# Mutating a nanobody against a TetR-family regulator from Eisenbergiella tayi

The target is a transcriptional regulator from Eisenbergiella tayi that contains a Firmicutes-type TetR C-terminal domain; the sequence used may cover just one domain. The site is mostly helical, with hydrophobic side chains, glutamates and a loop lysine.

Target sequence: MFRIYSEHQNGKFYLSPYTDIMIDNDKLLIRQTLFNCIIKINCKPAWAQELLELLYMGVGEQVLLAYFKQNMSAEEAQKTVNNWLRMGVLE

Starting binder, a 123-residue nanobody: QVQLQESGGGLVQAGGSLRLSCTASGRTFSILVMGWFRQAPGKDREFVAAIGRYGIVLDNAGSVKGRFTISRDNAKNTVYLQMNSLKPEDTAVYYCAAITRGNRDPEDDFNYWGQGTQVTVSS

In silico complex, binder last:
Amino acid sequence: MFRIYSEHQNGKFYLSPYTDIMIDNDKLLIRQTLFNCIIKINCKPAWAQELLELLYMGVGEQVLLAYFKQNMSAEEAQKTVNNWLRMGVLE
Amino acid sequence: QVQLQESGGGLVQAGGSLRLSCTASGRTFSILVMGWFRQAPGKDREFVAAIGRYGIVLDNAGSVKGRFTISRDNAKNTVYLQMNSLKPEDTAVYYCAAITRGNRDPEDDFNYWGQGTQVTVSS
């Protein structure tokens, strides 16, 4: 499957089906399997689990940014969402 | 299938404190996130804070940061909003809200709402 839906439209963000996930005690690792890029986030397992549950059902930008803003500025949180979209981790 | 009931609102002088409570009932296992919004007369409803199922706290930045603290009591299915150093501009109706599994709204995350509790901060 080609990655042809990287540009986000109205509504909610979803985790790409082309990702491999690892959660351990101190980090979340996501590998985007089509573009073979890797994201690492230092975090607790509970943060990763909650974020992924929300992304499976679809989550709006406000709530998604609030999750990232726990560990970074509002500007950094927006950049992170944009990077995850660009890298094909979010859809 | 989920009901939310707020309590703890009232009249308080500027600089004072108030603690709001929201108790969930019904299919509480389906709740992923609980939080608080507020709406002052003539203004849009504003996100205040939220807390996830595993206790991950989400806060609004800016005017409420450092003054409002959200917490939860799992045994009582209750979320709290501790509001300190209250200002007249905090006057609003405060709504408890929840995100549940099975939410099908294409735009809104929060799909269950309480009836609201009035908070009035006098000079």

All structures and outcomes here are computed, so the effects are plausible predictions that no measurement has verified. Numbering is sequential along each chain, without an antibody scheme.

In the starting binder's CDR2, Arg53 forms a salt bridge with target Glu53, while Tyr54, Ile56 and Leu58 lie across the helical stretches carrying target Glu50 and Tyr67. In CDR3, Ile99 rests on target Val63, Arg101 pairs with target Glu53, and Asp105, Asp108 and Asp109 gather around target Lys12. Each step starts from the best design so far and is compared with it; only improvements are carried forward.

Step 1. The binder bearing Thr100→Met + Asp109→Asn is predicted to stick to the target far worse than the starting design, and it has no reliable pose. Binder Asp109 forms a salt bridge with target Lys12 and a hydrogen bond to the backbone of target Gly60. Asparagine keeps the shape but lacks the charge, a plausible cause, although Met100 may contribute.

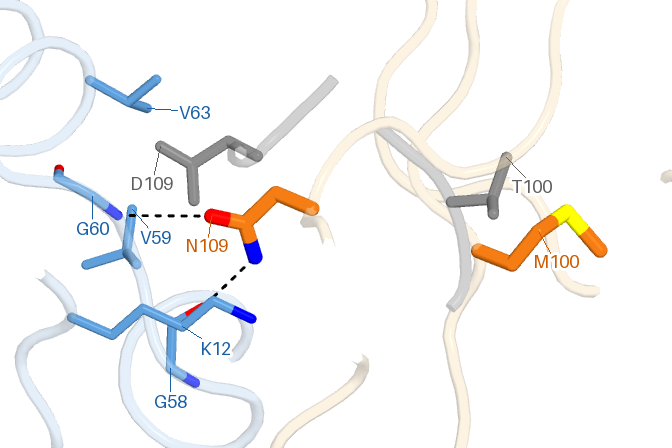
Binder Asp109→Asn and Thr100→Met near target Lys12, Val59, Gly60 and Val63, with old side chains gray, new ones orange and target residues blue. Only one of the repeated predictions is pictured each time, with dashes for its possible hydrogen bonds; the description keeps to bonds found in a majority of the models.

Step 2. For predicted binding, Tyr54→Asn + Val57→Thr is very harmful. Binder Tyr54 lies against target Ala46 and Glu50, a surface that asparagine probably covers less well. Binder Val57 bonds to target Gln70 through its backbone, which threonine could also do, but the variant cannot be placed well enough to check.

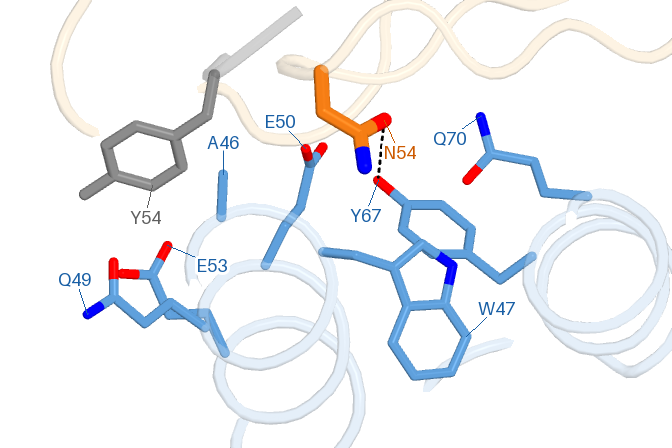
Binder Tyr54→Asn near target Ala46, Trp47, Glu50 and Glu53.

Step 3. In the Glu107→Leu + Phe110→Pro variant, the modelled interaction is greatly weakened. The original binder residues only graze target Lys12 and Val63, respectively, so direct contacts do not explain the loss. Proline might distort CDR3 next to Asp109.

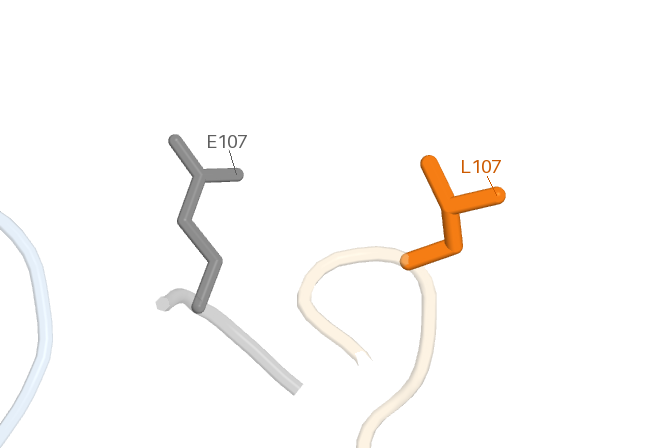
Binder Glu107→Leu, laid onto the earlier design's pose, with no target residue close enough to draw.

Step 4. The binder bearing Leu32→Tyr + Tyr54→Phe is expected to hold the target far less well than the best design so far. Binder Leu32, in CDR1, sits just within reach of target Glu53, Leu54 and Met57, where a tyrosine may be too bulky. Binder position 54 keeps its ring but loses its hydroxyl. No dependable pose emerges, and either mutation could be responsible.

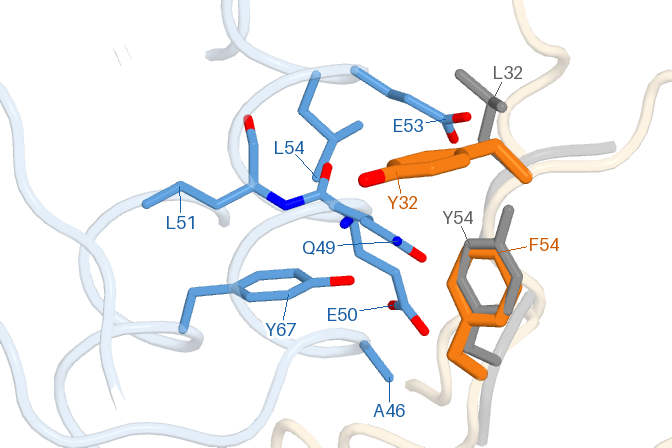
Binder Tyr54→Phe and Leu32→Tyr, laid onto the earlier pose, near target Ala46, Glu50, Glu53 and Leu54.

Step 5. For computed binding, Tyr54→Asn + Leu58→Tyr is strongly detrimental. The binder again gives up the ring beside target Ala46 and Glu50, while the leucine resting on target Ala66 and Tyr67 becomes a larger aromatic. Lost coverage and crowding are both possible, but the placement is uncertain.

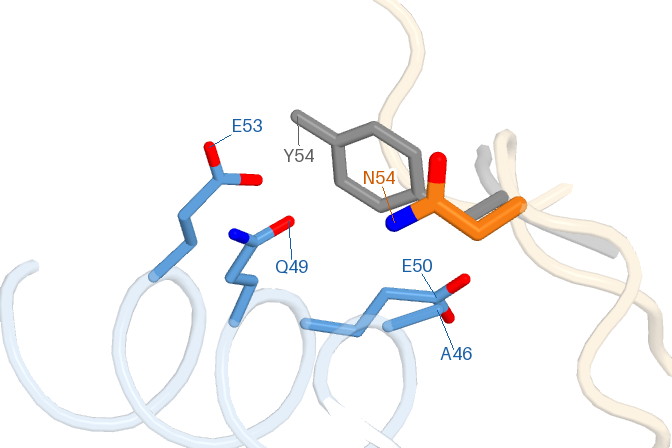
Binder Tyr54→Asn, superimposed on the earlier pose, beside target Ala46, Gln49, Glu50 and Glu53.

Step 6. In the Tyr54→Asn + Ile56→Gly variant, the predicted interaction is much weaker, with no settled pose. Binder Ile56 nestles among target Trp47, Glu50, Tyr67 and Gln70. Glycine offers them neither packing nor a side-chain hydrogen bond, which may compound the loss of the binder's Tyr54.

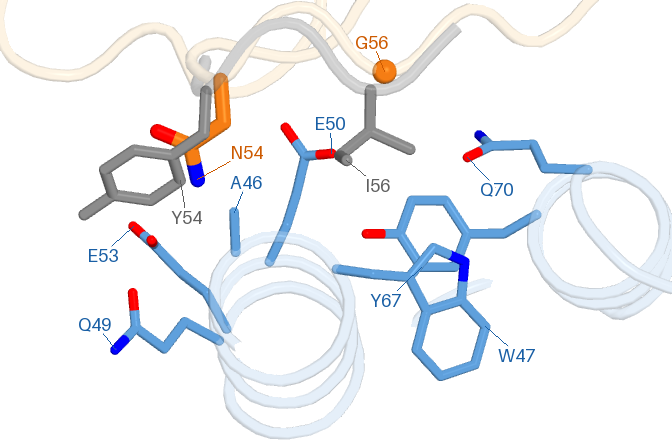
Binder Tyr54→Asn and Ile56→Gly among target Ala46, Trp47, Glu50, Tyr67 and Gln70.

Step 7. The binder bearing Thr100→Asn + Asp108→His is predicted to stick worse than the best design so far. Binder Thr100 only brushes target Met57, and binder Asp108 bonds to target Lys12 through its backbone, as histidine could too. These contacts do not account for the decline, and the new ones are uncertain.

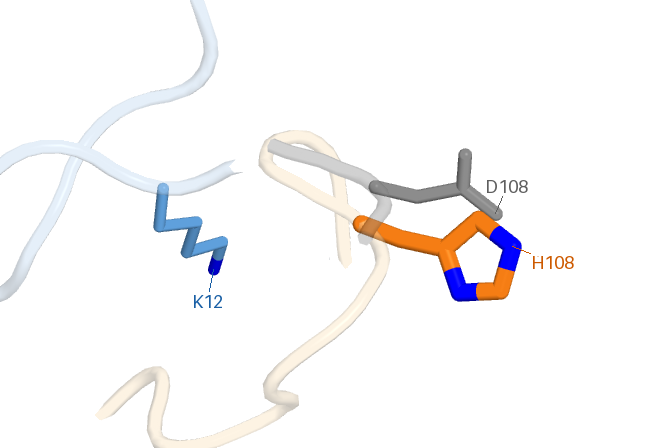
Binder Asp108→His beside target Lys12.

Step 8. For modelled binding, Tyr54→Ile + Val57→Gly is very damaging. Isoleucine is hydrophobic but may not reproduce the flat ring's fit against target Ala46 and Glu50. Glycine could also loosen the binder backbone that bonds to target Gln70. There is no trustworthy pose to support either idea.

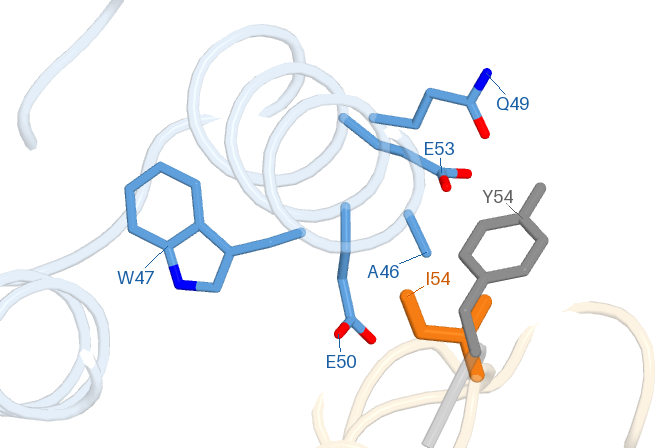
Binder Tyr54→Ile near target Ala46, Trp47, Gln49, Glu50 and Glu53.

Step 9. In the Gly52→Asn + Asp109→Val variant, the computed interaction is sharply weakened and the pose is unresolved. Valine cannot replace the binder carboxylate's bonds to target Lys12 and Gly60, consistent with step 1. Adding a side chain at binder Gly52, close to target Glu50 and Tyr67, may also disturb CDR2.

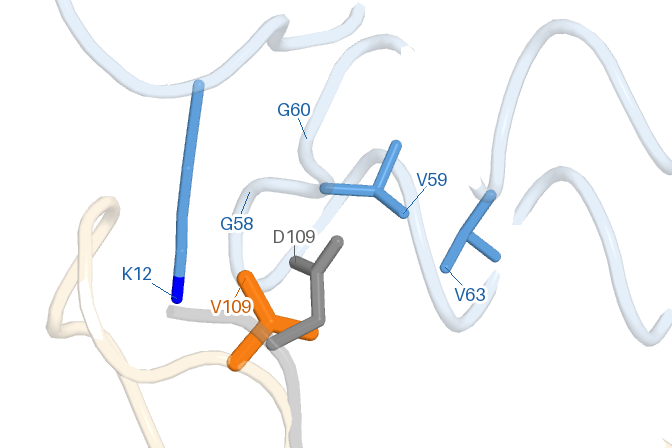
Binder Asp109→Val, laid onto the earlier pose, near target Lys12, Val59, Gly60 and Val63.

Step 10. The binder bearing Ile99→Pro + Arg101→Gln is expected to bind far worse than the best design so far. Binder Ile99 supplies hydrophobic contact with target Val63, and binder Arg101 a salt bridge to target Glu53. Proline constrains the backbone and glutamine is neutral, so both could plausibly hurt.

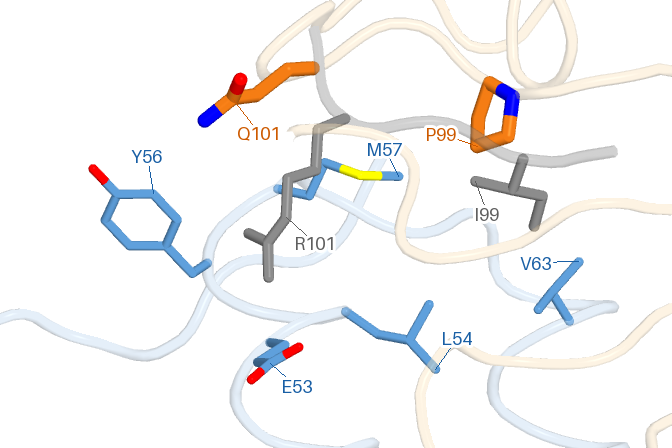
Binder Ile99→Pro and Arg101→Gln near target Glu53, Leu54, Met57 and Val63.

Step 11. For predicted binding, Gly55→Glu + Leu58→Ile is highly unfavorable. Binder Gly55 lies near target Glu50, so a glutamate there may be repelled or may strain the loop. Isoleucine branches differently from leucine and could fit target Ala66 and Tyr67 less well, though the variant's contacts cannot be assigned.

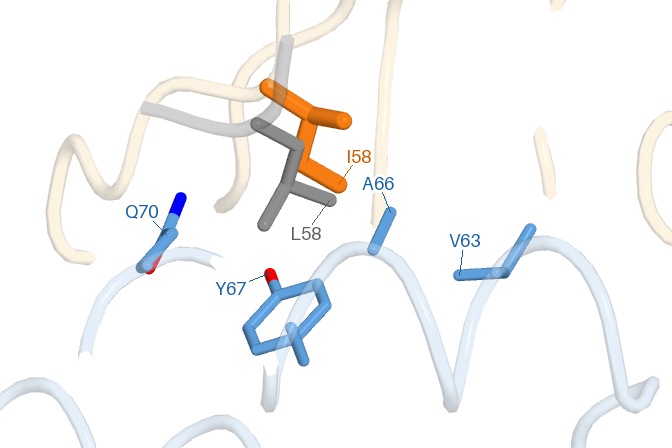
Binder Leu58→Ile near target Val63, Ala66, Tyr67 and Gln70.

Step 12. In the Pro106→Ile + Phe110→Asn variant, the modelled interaction is far weaker. Binder Pro106 hardly reaches target Gly11 and Lys12, and binder Phe110 only skims target Val63. As in step 3, contacts explain little; these residues may instead support the shape of CDR3.

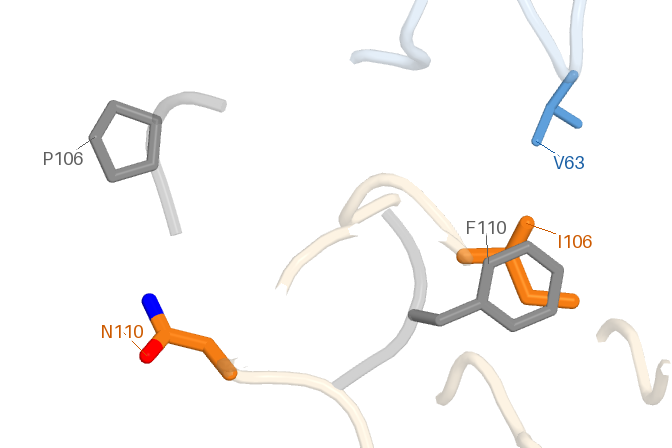
Binder Pro106→Ile and Phe110→Asn, superimposed on the earlier pose, with target Val63.

Step 13. The binder bearing Ile56→Thr + Asp108→Ser is predicted to stick far better than the best design so far. Binder Thr56 stays against target Tyr67 and trades isoleucine's other packing for side-chain and backbone hydrogen bonds to target Glu50. Threonine is branched like isoleucine, but its hydroxyl probably suits the nearby carboxylate better. Binder Ser108 keeps the backbone bond to target Lys12. Elsewhere, binder Leu32 settles against target Glu53, and binder Tyr54 gains packing with target Gln49 and a hydrogen bond to target Glu53. The contacts point toward Thr56, but neither mutation is tested alone. Both are carried forward.

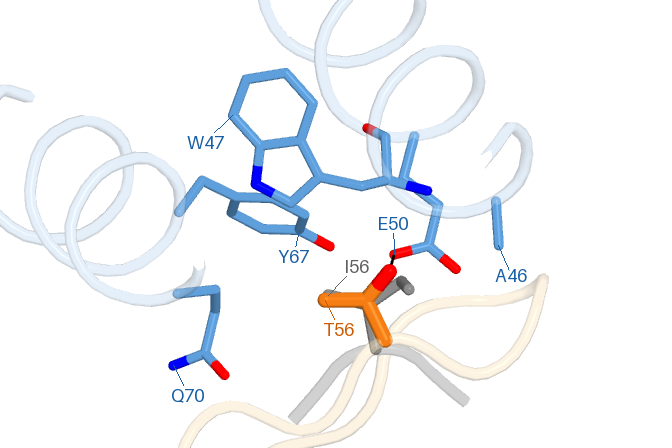
Binder Ile56→Thr among target Ala46, Trp47, Glu50, Tyr67 and Gln70.

Step 14. For computed binding, Leu58→Ala + Asp105→Ser is very harmful and leaves no credible pose. Binder Leu58 now spans target Ala66, Tyr67 and Gln70, and alanine is probably too short to do so. Binder Asp105 bonds to target Lys12 through its backbone, so any cost of serine may be indirect.

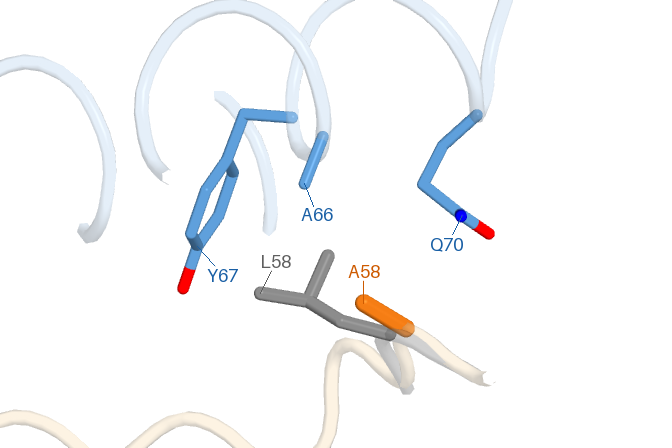
Binder Leu58→Ala, laid onto the earlier pose, near target Ala66, Tyr67 and Gln70.

Step 15. In the Tyr54→Ser + Ile99→Leu variant, the predicted interaction is greatly weakened. Binder Ser54 still touches target Ala46 and hydrogen-bonds to target Glu50, but loses the ring's packing with target Gln49 and Glu50 and the bond to target Glu53. Binder Leu99 reaches target Leu54 and Met57 as well as Val63, and binder Phe47 meets target Gln62. Meanwhile, binder Leu32 and Val33 lose their packing with target Met57 and Leu54, respectively, and binder Arg53 loses its salt bridge. The new contacts apparently do not make up for those lost.

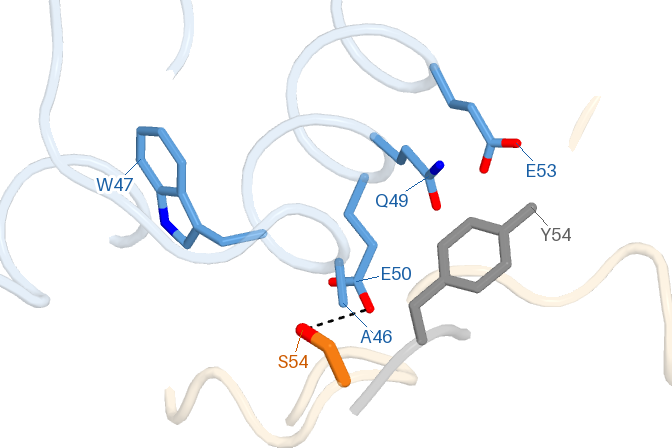
Binder Tyr54→Ser near target Ala46, Gln49, Glu50 and Glu53.

Step 16. The binder bearing Phe29→Ser + Val57→Ser is expected to hold the target better than the best design so far. Binder position 29 has no stable target contact before or after, and Ser57 loses the backbone bond to target Gln70. The benefit may be indirect: binder Thr56 now rests against target Gln70 and binder Ile99 against target Leu54, although the salt bridge from binder Arg53 to target Glu53 disappears. Both mutations are carried forward, their separate shares unknown.

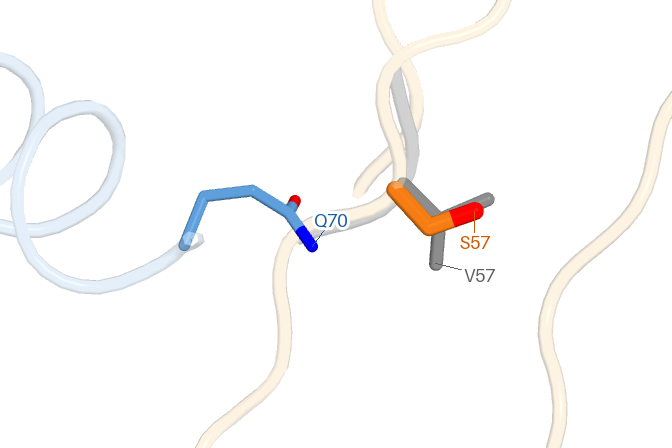
Binder Val57→Ser beside target Gln70.

Step 17. For modelled binding, Tyr54→Arg + Ile99→Tyr is strongly detrimental. Arginine could complement target Glu50 and Glu53 in charge, but may miss the packing of the binder's ring. Tyrosine may be too large for the space that binder Ile99 fills against target Leu54 and Val63. The variant has no clear placement.

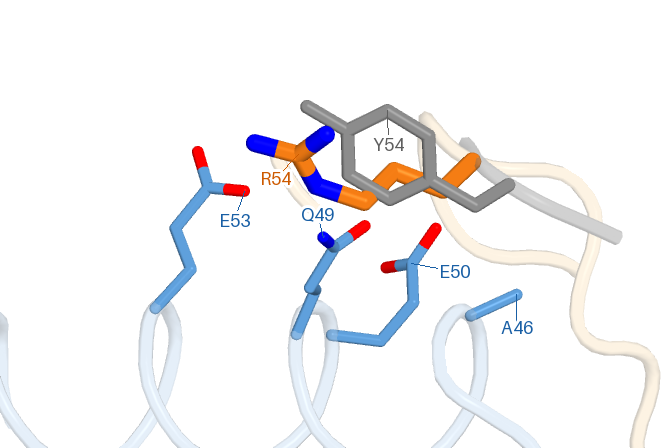
Binder Tyr54→Arg near target Ala46, Gln49, Glu50 and Glu53.

Step 18. In the Ile99→Arg + Asp105→Asn variant, the computed interaction is much weaker and the pose is doubtful. Binder Arg99 would bring a charge to hydrophobic target Leu54 and Val63, which is likely costly. Neutralizing binder Asp105 near target Lys12 may add to the loss.

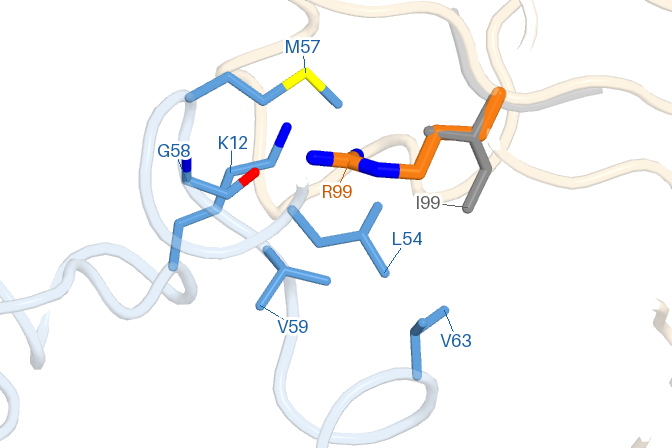
Binder Ile99→Arg, laid onto the earlier pose, near target Lys12, Leu54, Met57 and Val63.

Step 19. The binder bearing Arg53→Ile + Ser108→Tyr is predicted to stick about as well as the best design so far. Binder Arg53 by now only grazes target Glu50 and Glu53, so there is probably little to lose, and Ile53 remains marginal. Binder Tyr108 keeps the backbone bond to target Lys12 despite its bulk. Neither mutation is carried forward.

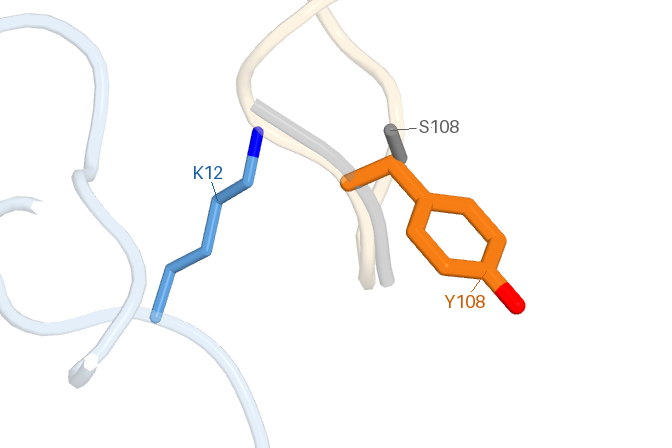
Binder Ser108→Tyr beside target Lys12.

The best design overall comes from step 16. It carries Phe29→Ser + Ile56→Thr + Val57→Ser + Asp108→Ser, has a confidently modelled interface, and is predicted to bind far better than the start.

Final sequence: QVQLQESGGGLVQAGGSLRLSCTASGRTSSILVMGWFRQAPGKDREFVAAIGRYGTSLDNAGSVKGRFTISRDNAKNTVYLQMNSLKPEDTAVYYCAAITRGNRDPESDFNYWGQGTQVTVSS

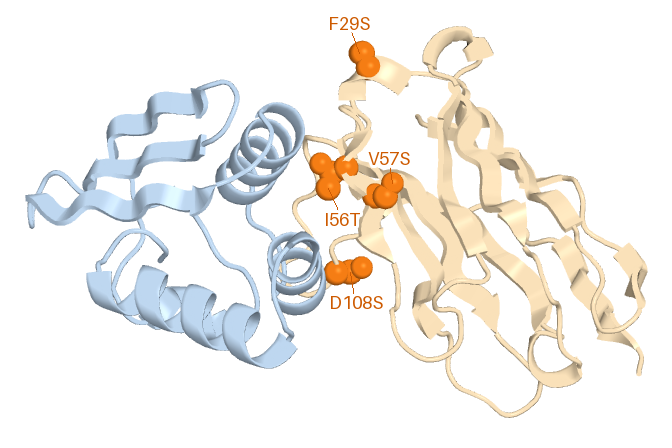
The whole final complex, with the target pale blue, the binder pale orange and the side chains that differ from the start as orange spheres.

Because the mutations come in pairs, preferences at single positions are inferences. At target Glu50 and Glu53, the predictions favor hydrogen-bond donors that also pack closely: the binder's aromatic Tyr54 and compact Thr56, supported by the backbone of Gly55 and the positive charge of Arg101. On the hydrophobic surface they favor aliphatic side chains, with binder Leu58 against target Ala66 and Tyr67, binder Ile99 against target Leu54 and Val63, and binder Leu32 and Val33 around target Leu54. At target Lys12 and Gly60 they favor the carboxylate of binder Asp109.

Binder positions 53 and 108 appear to accept varied side chains, and serine is accommodated at 29 and 57. The predictions argue against replacing binder Tyr54, neutralizing Asp109 or Arg101, reshaping Leu58 or Ile99, and enlarging Leu32. They also favor keeping binder Gly52, Gly55, Pro106 and Phe110, which may hold the loops in shape.